The starting design is an antibody Fv against a bacterial HTH cro/C1-type domain-containing protein. Its heavy chain lays aromatic rings along a target helix, while its light chain meets several arginines with acidic side chains.

Target: MDIREVFARNLRAARQAKGLSQEELAHRADIDRTYISSLERSVYNASIDVVERLATVLDIEACELLKRPPKEMPTELDD

Starting design: VH: QITLKESGPTLVKPTQTLTLTCTFSGFSDSYIFVGNSWIRQPPGKALEWLASIFNAGTKHYNPSLKSRLTVTKDTSKNQVVLTMTNMDPVDTATYYCARRVVIGFEYWGQGTLVTVSS VL: DIQMTQSPSSLSTSVGDRVTITCRASQDISFLLAWYQQKPGKAPKLLIYDASDLASGVASRFSGSGSGTDFTFTISSLQPEDVATYFCQQNDTPPYTFGQGTKLEIK

The two are predicted to dock like this:
Amino acid sequence: MDIREVFARNLRAARQAKGLSQEELAHRADIDRTYISSLERSVYNASIDVVERLATVLDIEACELLKRPPKEMPTELDD
Amino acid sequence: QITLKESGPTLVKPTQTLTLTCTFSGFSDSYIFVGNSWIRQPPGKALEWLASIFNAGTKHYNPSLKSRLTVTKDTSKNQVVLTMTNMDPVDTATYYCARRVVIGFEYWGQGTLVTVSS
Amino acid sequence: DIQMTQSPSSLSTSVGDRVTITCRASQDISFLLAWYQQKPGKAPKLLIYDASDLASGVASRFSGSGSGTDFTFTISSLQPEDVATYFCQQNDTPPYTFGQGTKLEIK
Repeated sequence: MDIREVFARNLRAARQAKGLSQEELAHRADIDRTYISSLERSVYNASIDVVERLATVLDIEACELLKRPPKEMPTELDD
Repeated sequence: QITLKESGPTLVKPTQTLTLTCTFSGFSDSYIFVGNSWIRQPPGKALEWLASIFNAGTKHYNPSLKSRLTVTKDTSKNQVVLTMTNMDPVDTATYYCARRVVIGFEYWGQGTLVTVSS
Repeated sequence: DIQMTQSPSSLSTSVGDRVTITCRASQDISFLLAWYQQKPGKAPKLLIYDASDLASGVASRFSGSGSGTDFTFTISSLQPEDVATYFCQQNDTPPYTFGQGTKLEIK
């Protein structure tokens, strides 16, 4: 699983754990909803600034978005 | 090995409080963004999500049932407990414990049928 | 709350036929849709996630497509073991909501 996939899965999990839709997260982070959706599909690379802005909205440390998920998570995109 | 199992009463009288326990194993508690959920299915009807409790302690409840639901976690016993107050015959359903991962509800217990009748 | 509406509610068809089931979300859920199979007396089984991705161990005759509000689930060639109820679920935000289901039978 490359770093974009790690970030995408963590972002979606953290957003869902906070109870936010993609649209609500986008609004709070002042980011386009389409960009959020693309991040969650591993289509775009997020800048460090975007990672920090999303982590702030989600009320977590930025590093939590970059930690590899546990093995019991589906590993479809694992190498 | 990942497992989930529901336990509790199979018959409850109207107005009583239902308490169900989900005992689970094989899941890491280090990933704070996942957790356990309760989902019910009345006979022949759609699934209805009831509540979730995350490893970080955050709880979400179905707004239509929020006043009747409490979910708690005992990490020392690997258990999640659902309490539902003021049971009614319309609450008769199979109650599932499930583990939601990023992609959906991938891990399910076998379910327990709870009948609410006099 | 995001409502999920499936069509049809039931379907009877022959082994080898192509089966198509649709799901409509009441608001844009991007690609965040899952499809489940449920056989009588059993817990649901996840088949498709993220609208089009097969869950591990799921046969390749199952597929999904769509985004936004309109989604399609397809069985390319119906097998006898595919008799079950199929339903969608929006995976965007709680409350997580499910379609009412499509009961699939063999005539």

Numbering is sequential along each chain, and residues not marked heavy or light belong to the target. All structures and binding outcomes here are computed predictions, not measurements.

Do heavy H60N and light D92E improve the fit with the target?

Result: No, predicted binding worsens. Heavy Asn60 keeps the hydrogen bond to Ala17's backbone but loses the histidine's contact with Lys18. Light Glu92 preserves the salt bridges to Arg15 and Arg33, so the loss at Lys18 may be the cost.

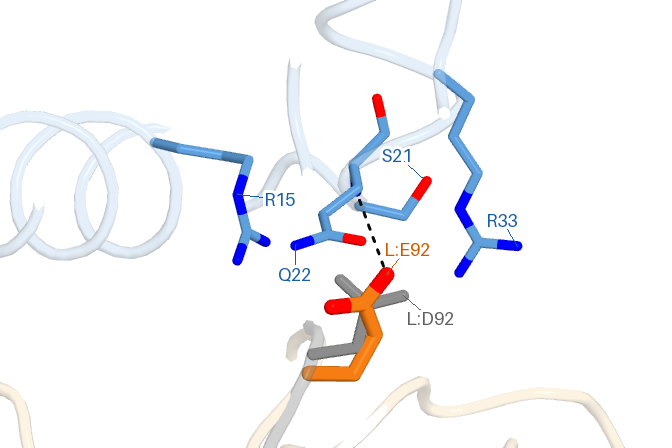
Light D92E (old side chain gray, new orange) is shown with target Arg15, Ser21, Gln22 and Arg33 (blue). Only one of the repeated predictions is pictured each time, with dashes for its possible hydrogen bonds; some don't hold up in repeat predictions, and the text doesn't count them.

Is the variant with heavy G26Y and light D92Y expected to bind less well than the running best?

Result: No, comparable binding is predicted, and the starting design stays. Heavy Tyr26 finds no lasting partner. Light Tyr92 gives up the salt bridges but adds a backbone hydrogen bond to Gln16 and rests against Gln22, which may compensate.

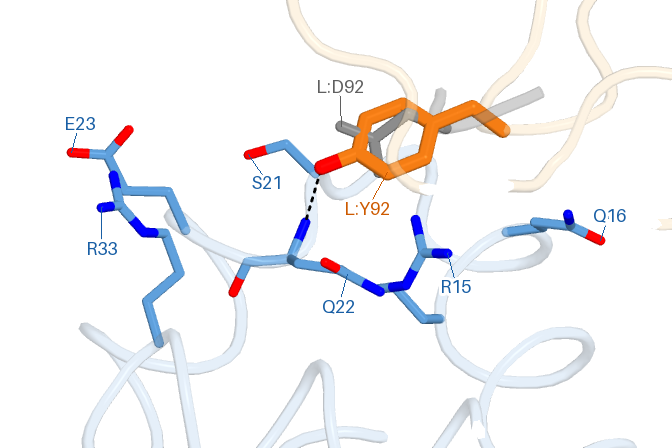
Light D92Y is shown with Arg15, Gln16, Gln22 and Arg33.

Where are heavy T58I and light S30T predicted to belong: stronger binder, weaker binder, or no change?

Result: Weaker binder, by prediction. Heavy Ile58 only grazes Ala17, as threonine does. Light residue 30 switches its hydrogen bond from Ser37 to Gln22, and light Asp92 loses its bridge to Arg33, suggesting a disturbed polar network.

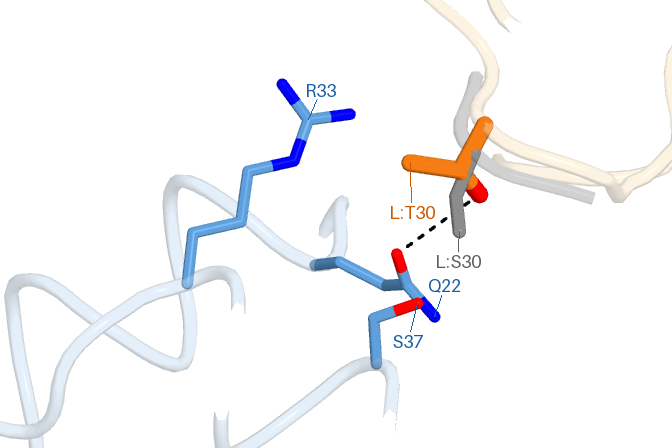
Light S30T is shown with Gln22, Arg33 and Ser37.

Do heavy R99T and light S52E make the interface more complementary?

Result: No, modelled binding worsens. Their faint contacts, with Glu72 and Arg41 respectively, disappear, and heavy Ile2 and heavy Phe27 no longer nestle against Glu72. Removing a positive charge near that acid may contribute.

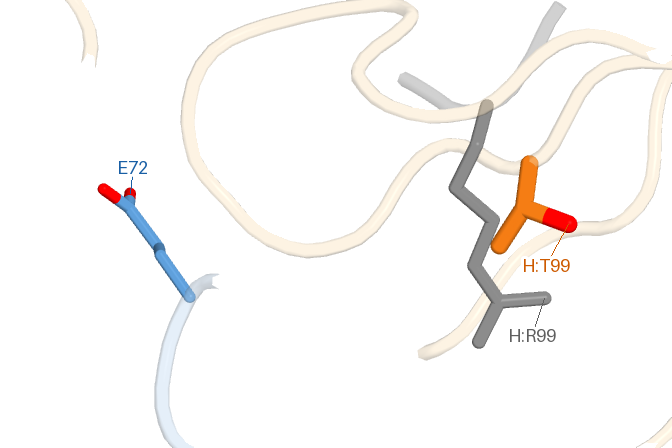
Heavy R99T is shown with Glu72.

Is heavy G26R with light Y96T predicted to bind less well than the running best?

Result: Yes, weaker binding is expected. The original residues brush Glu72 and Gln16 respectively, and neither replacement holds a contact. Heavy Val102 also slips from Arg12, so the harm may be indirect.

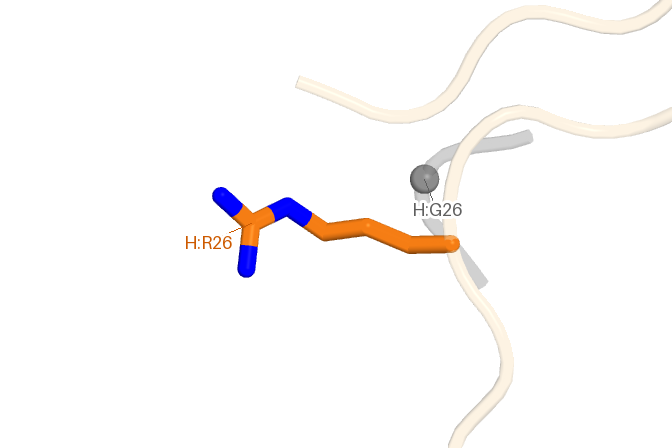
Heavy G26R is shown, with no target residue close enough to draw.

With heavy Y31L and light S30T, is predicted binding stronger, weaker, or unchanged?

Result: Much weaker, by prediction. Heavy Tyr31 ordinarily hydrogen-bonds to Asn10 and lies against Ala13, Pro69, Pro70 and Met73. The variant cannot be placed reliably, so its contacts are unknown. Since light S30T accompanies a milder loss earlier, removing the tyrosine is the likelier cause.

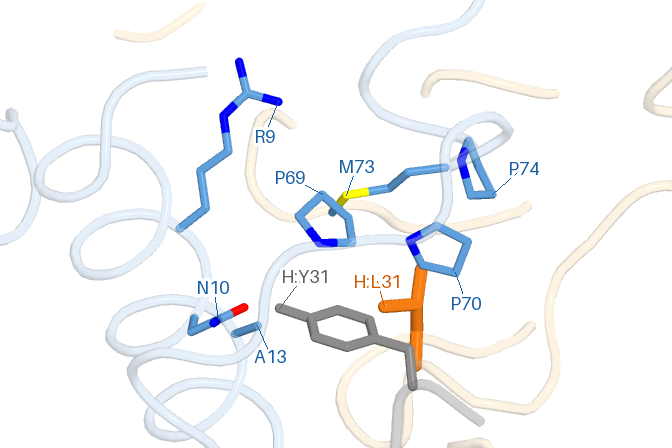
Heavy Y31L is shown with Asn10, Ala13, Pro69, Pro70 and Met73.

Do heavy F33W, F54W and E106Q, with light D92E, improve the fit?

Result: No, computed binding worsens. Heavy Trp33 trades Glu64 for Ala17, heavy Trp54 adds Gln16, light Glu92 keeps its bridges, and heavy residue 106 still only skims Pro74. Contacts with Glu72 and Ala13 fade elsewhere, but nothing singles out a culprit.

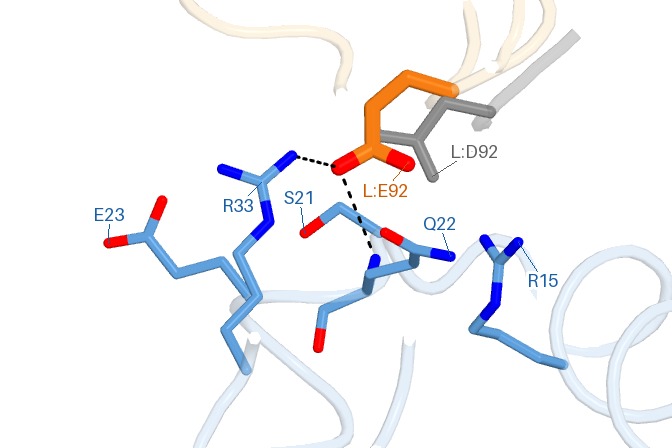
Light D92E is shown with Arg15, Ser21, Gln22 and Arg33.

Is heavy R100N with light N91T expected to weaken binding?

Result: Yes, weaker binding is predicted. Heavy Arg100 hydrogen-bonds to Gln16, which the shorter asparagine apparently cannot reach. Light Thr91 keeps its backbone bond to Gln16, pointing suspicion toward the lost arginine.

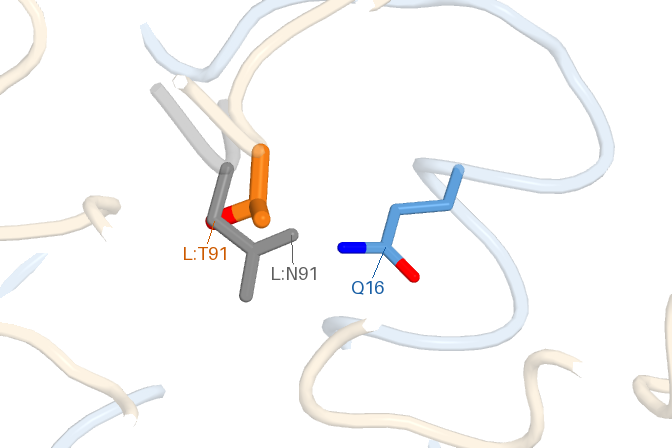
Light N91T is shown with Gln16.

Which bin suits the predicted binding of heavy F33L plus V102Q: stronger, weaker, or no change?

Result: Weaker, in the prediction. Heavy Leu33 gains Asn10 but lacks the ring's reach to Ile60 and Glu64. Polar heavy Gln102 keeps Arg9 while losing Arg12 and Met73. Both probably reduce hydrophobic burial.

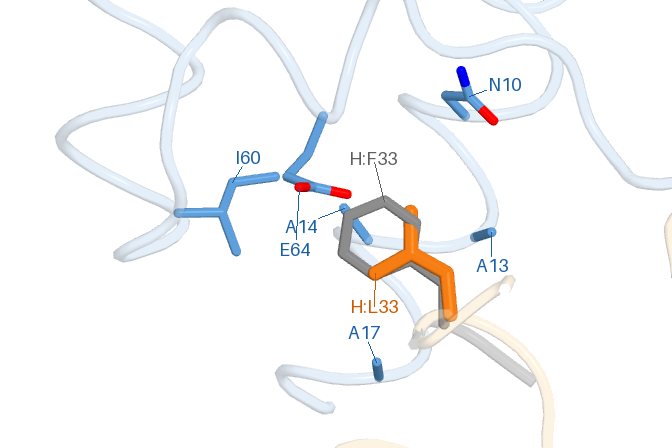
Heavy F33L is shown with Ala13, Ala14, Ile60 and Glu64.

Do light S30D and Y96F improve complementarity?

Result: Yes, predicted binding improves, and both enter the running best. Light Asp30 keeps the Ser37 hydrogen bond, adds one to Gln22 and forms a salt bridge with Arg41. Light Phe96 has no stable contact, so the new acid probably drives the gain, even though light Asp92 releases Arg33.

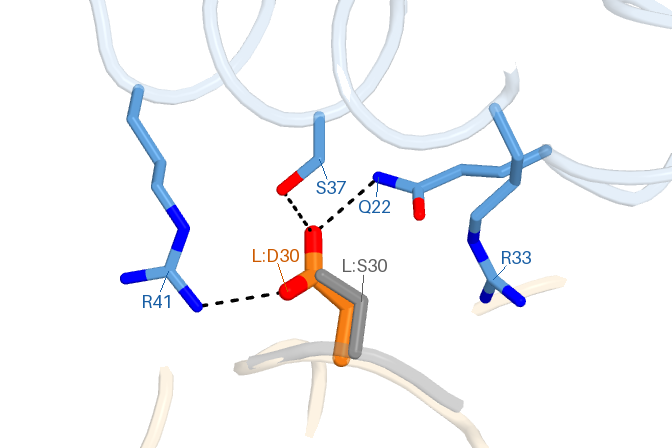
Light S30D is shown with Gln22, Arg33, Ser37 and Arg41.

Would heavy F27V plus F54R be expected to bind less well than this running best?

Result: Yes, weaker binding is predicted. Heavy Val27 loses a marginal contact with Glu72. Heavy Arg54 still meets Ala17, but a charged group may cover that small nonpolar side chain less comfortably than a ring does.

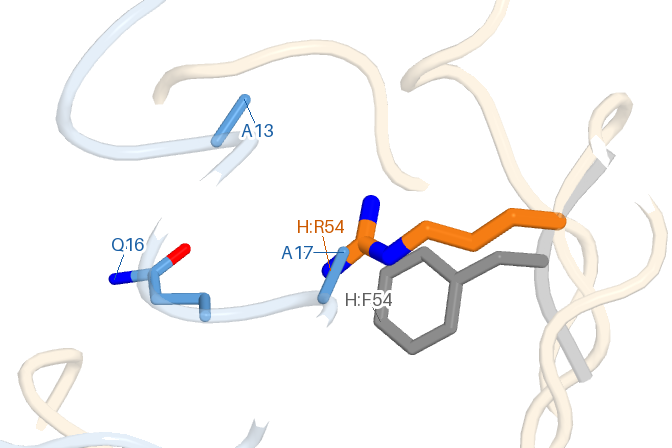
Heavy F54R is shown with Ala13, Gln16 and Ala17.

How would you sort heavy F33W, T58D and H60N with light D92E by predicted binding: stronger, weaker, or unchanged?

Result: Stronger, as modelled, and all four are carried forward. Heavy Trp33 again trades Glu64 for Ala17, heavy Asn60 keeps the bond to Ala17's backbone, and light Glu92 leans on Gln22. Those three also appear in losing steps. The newcomer, heavy Asp58, settles against Ala17 and forms a salt bridge with Lys18, plausibly tipping the balance, though no step isolates it.

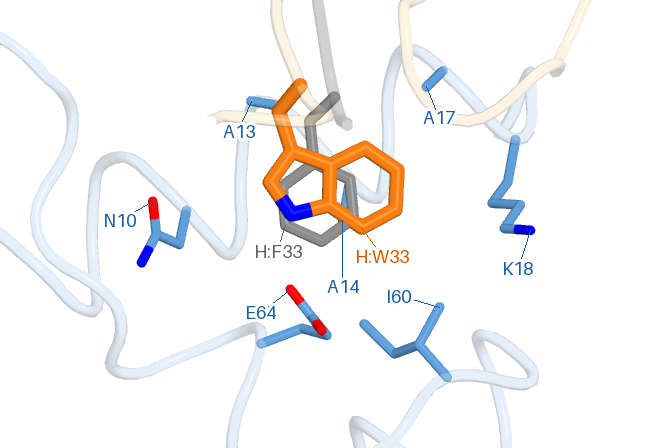
Heavy F33W is shown with Ala13, Ala14, Ala17 and Ile60.

Do light E92D and T93I make a better match for the target?

Result: No, computed binding worsens. The shorter light Asp92 keeps Arg15 but withdraws from Ser21 and Gln22. Light Ile93 lacks threonine's hydroxyl and loses the hydrogen bond to Ser21's backbone, suggesting that this target loop prefers a polar partner.

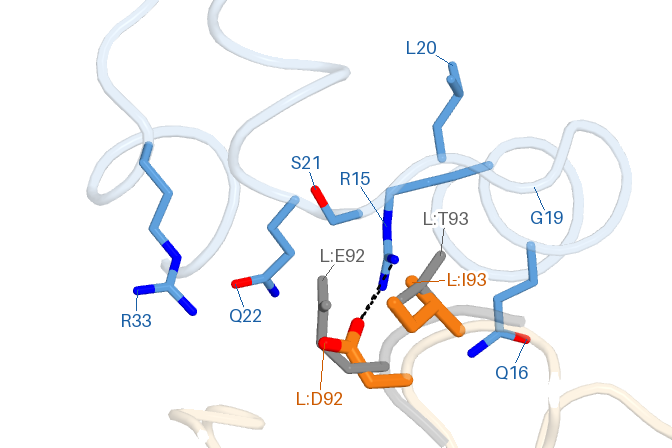
Light E92D and T93I are shown with Arg15, Ser21 and Gln22.

Would one anticipate a loss from heavy I103L with light F31P?

Result: Yes, far weaker binding is predicted. Heavy Leu103 picks up Thr75, but light Pro31 retains only Arg41 of the ring's partners, dropping Arg12 and Glu40. Light Asp28 also loses Arg33, so proline may both remove a broad surface and distort its loop.

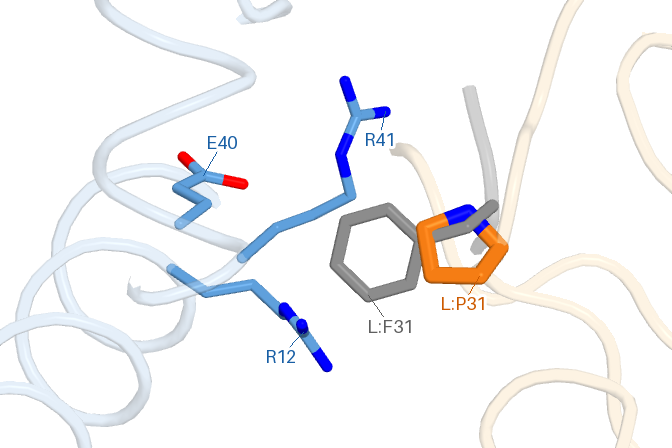
Light F31P is shown with Arg12, Glu40 and Arg41.

Are heavy F54W and V102L expected to give a stronger binder, a weaker one, or no change?

Result: A stronger predicted binder, and both are kept. Heavy Trp54 spreads from Ala17 across Ala13 and Gln16, while heavy Leu102 exchanges Arg12 and Ala13 for Arg9. Broader helix coverage may help, but heavy F54W also features in an earlier loss, so its surroundings probably matter.

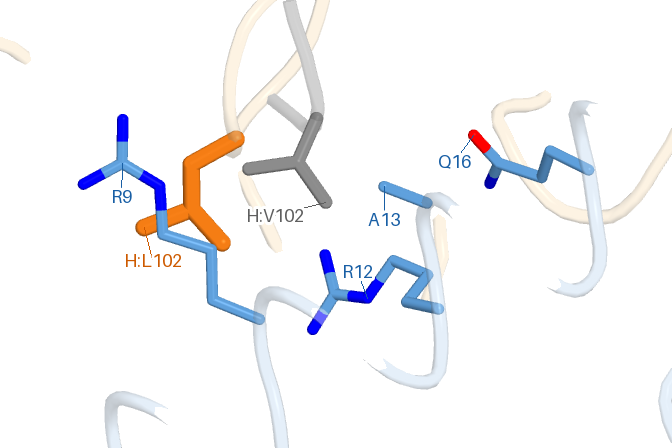
Heavy V102L is shown with Arg9, Arg12, Ala13 and Gln16.

Do heavy W33I and light D30L improve the interface?

Result: No, modelled binding worsens sharply. Heavy Ile33 still touches Glu64 but loses the hydrogen bond to its backbone, along with the Ile60 contact. Light Leu30 forfeits the bonds to Gln22, Ser37 and Arg41, which a hydrocarbon side chain cannot make. Either loss could dominate.

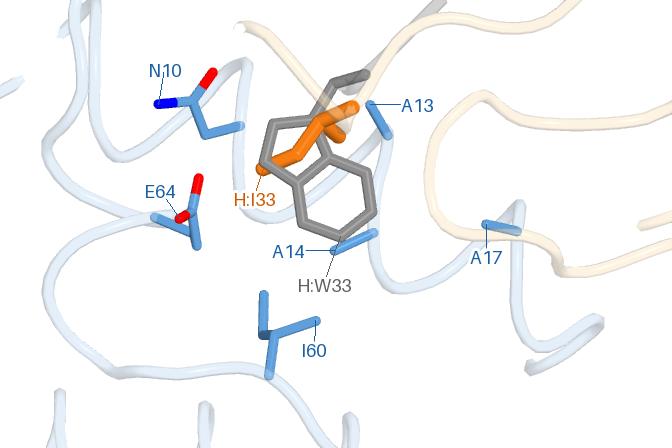
Heavy W33I is shown with Asn10, Ala13, Ile60 and Glu64.

Is light S56K plus N91D expected to bind less well than the running best?

Result: No, better binding is predicted, and both are kept. Unlike the serine, light Lys56 lies against Glu76, making a backbone-to-backbone hydrogen bond. Light Asp91 retains the backbone bond to Gln16. Heavy Phe27 and heavy Ile103 also gain Pro74 and Glu76 respectively, suggesting a closer fit to the target's tail.

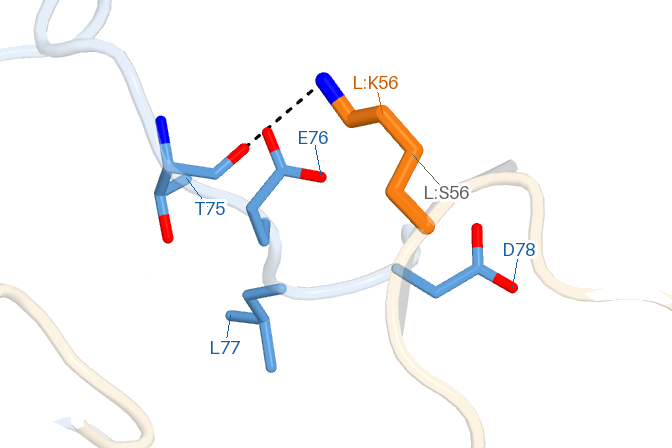
Light S56K is shown with Thr75, Glu76, Leu77 and Asp78.

This design is the overall best, predicted to bind far better than the start, with a confidently modelled interface. It carries heavy F33W, F54W, T58D, H60N and V102L, and light S30D, S56K, N91D, D92E and Y96F.

Final design: VH: QITLKESGPTLVKPTQTLTLTCTFSGFSDSYIWVGNSWIRQPPGKALEWLASIWNAGDKNYNPSLKSRLTVTKDTSKNQVVLTMTNMDPVDTATYYCARRVLIGFEYWGQGTLVTVSS VL: DIQMTQSPSSLSTSVGDRVTITCRASQDIDFLLAWYQQKPGKAPKLLIYDASDLAKGVASRFSGSGSGTDFTFTISSLQPEDVATYFCQQDETPPFTFGQGTKLEIK

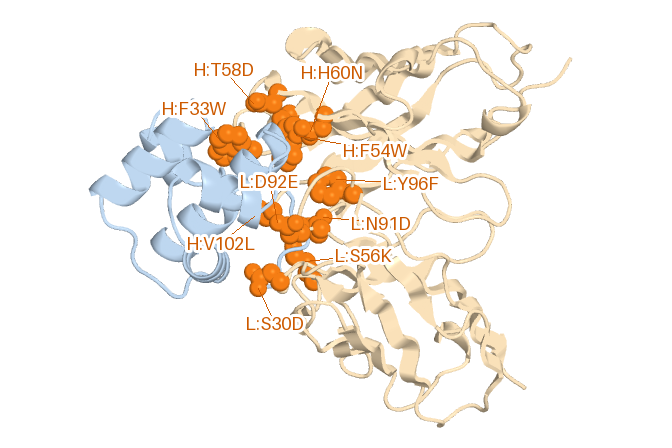
The final complex shows the target in pale blue, the antibody in pale orange and the changed side chains as orange spheres.

The predictions favor large aromatics over the target helix from Asn10 to Ala17: tyrosine at heavy 31 and tryptophans at heavy 33 and 54, with nonpolar heavy Leu102 nearby. They also favor a ring at light 31 across Arg12, Glu40 and Arg41. Acids suit positions that reach a basic partner, as light 28 reaches Arg33, light 30 Arg41, light 92 Arg15 and heavy 58 Lys18, although tyrosine appears tolerable at light 92. Heavy Arg100 and light Thr93 supply hydrogen bonds, and light Lys56 joins the heavy chain along the tail.

Because every step bundles changes, these preferences are inferences. The predictions argue against replacing the central aromatics with smaller or charged residues, putting proline at light 31, shortening heavy Arg100, or placing hydrophobic side chains at light 30 and 93, where the target offers hydrogen bonds.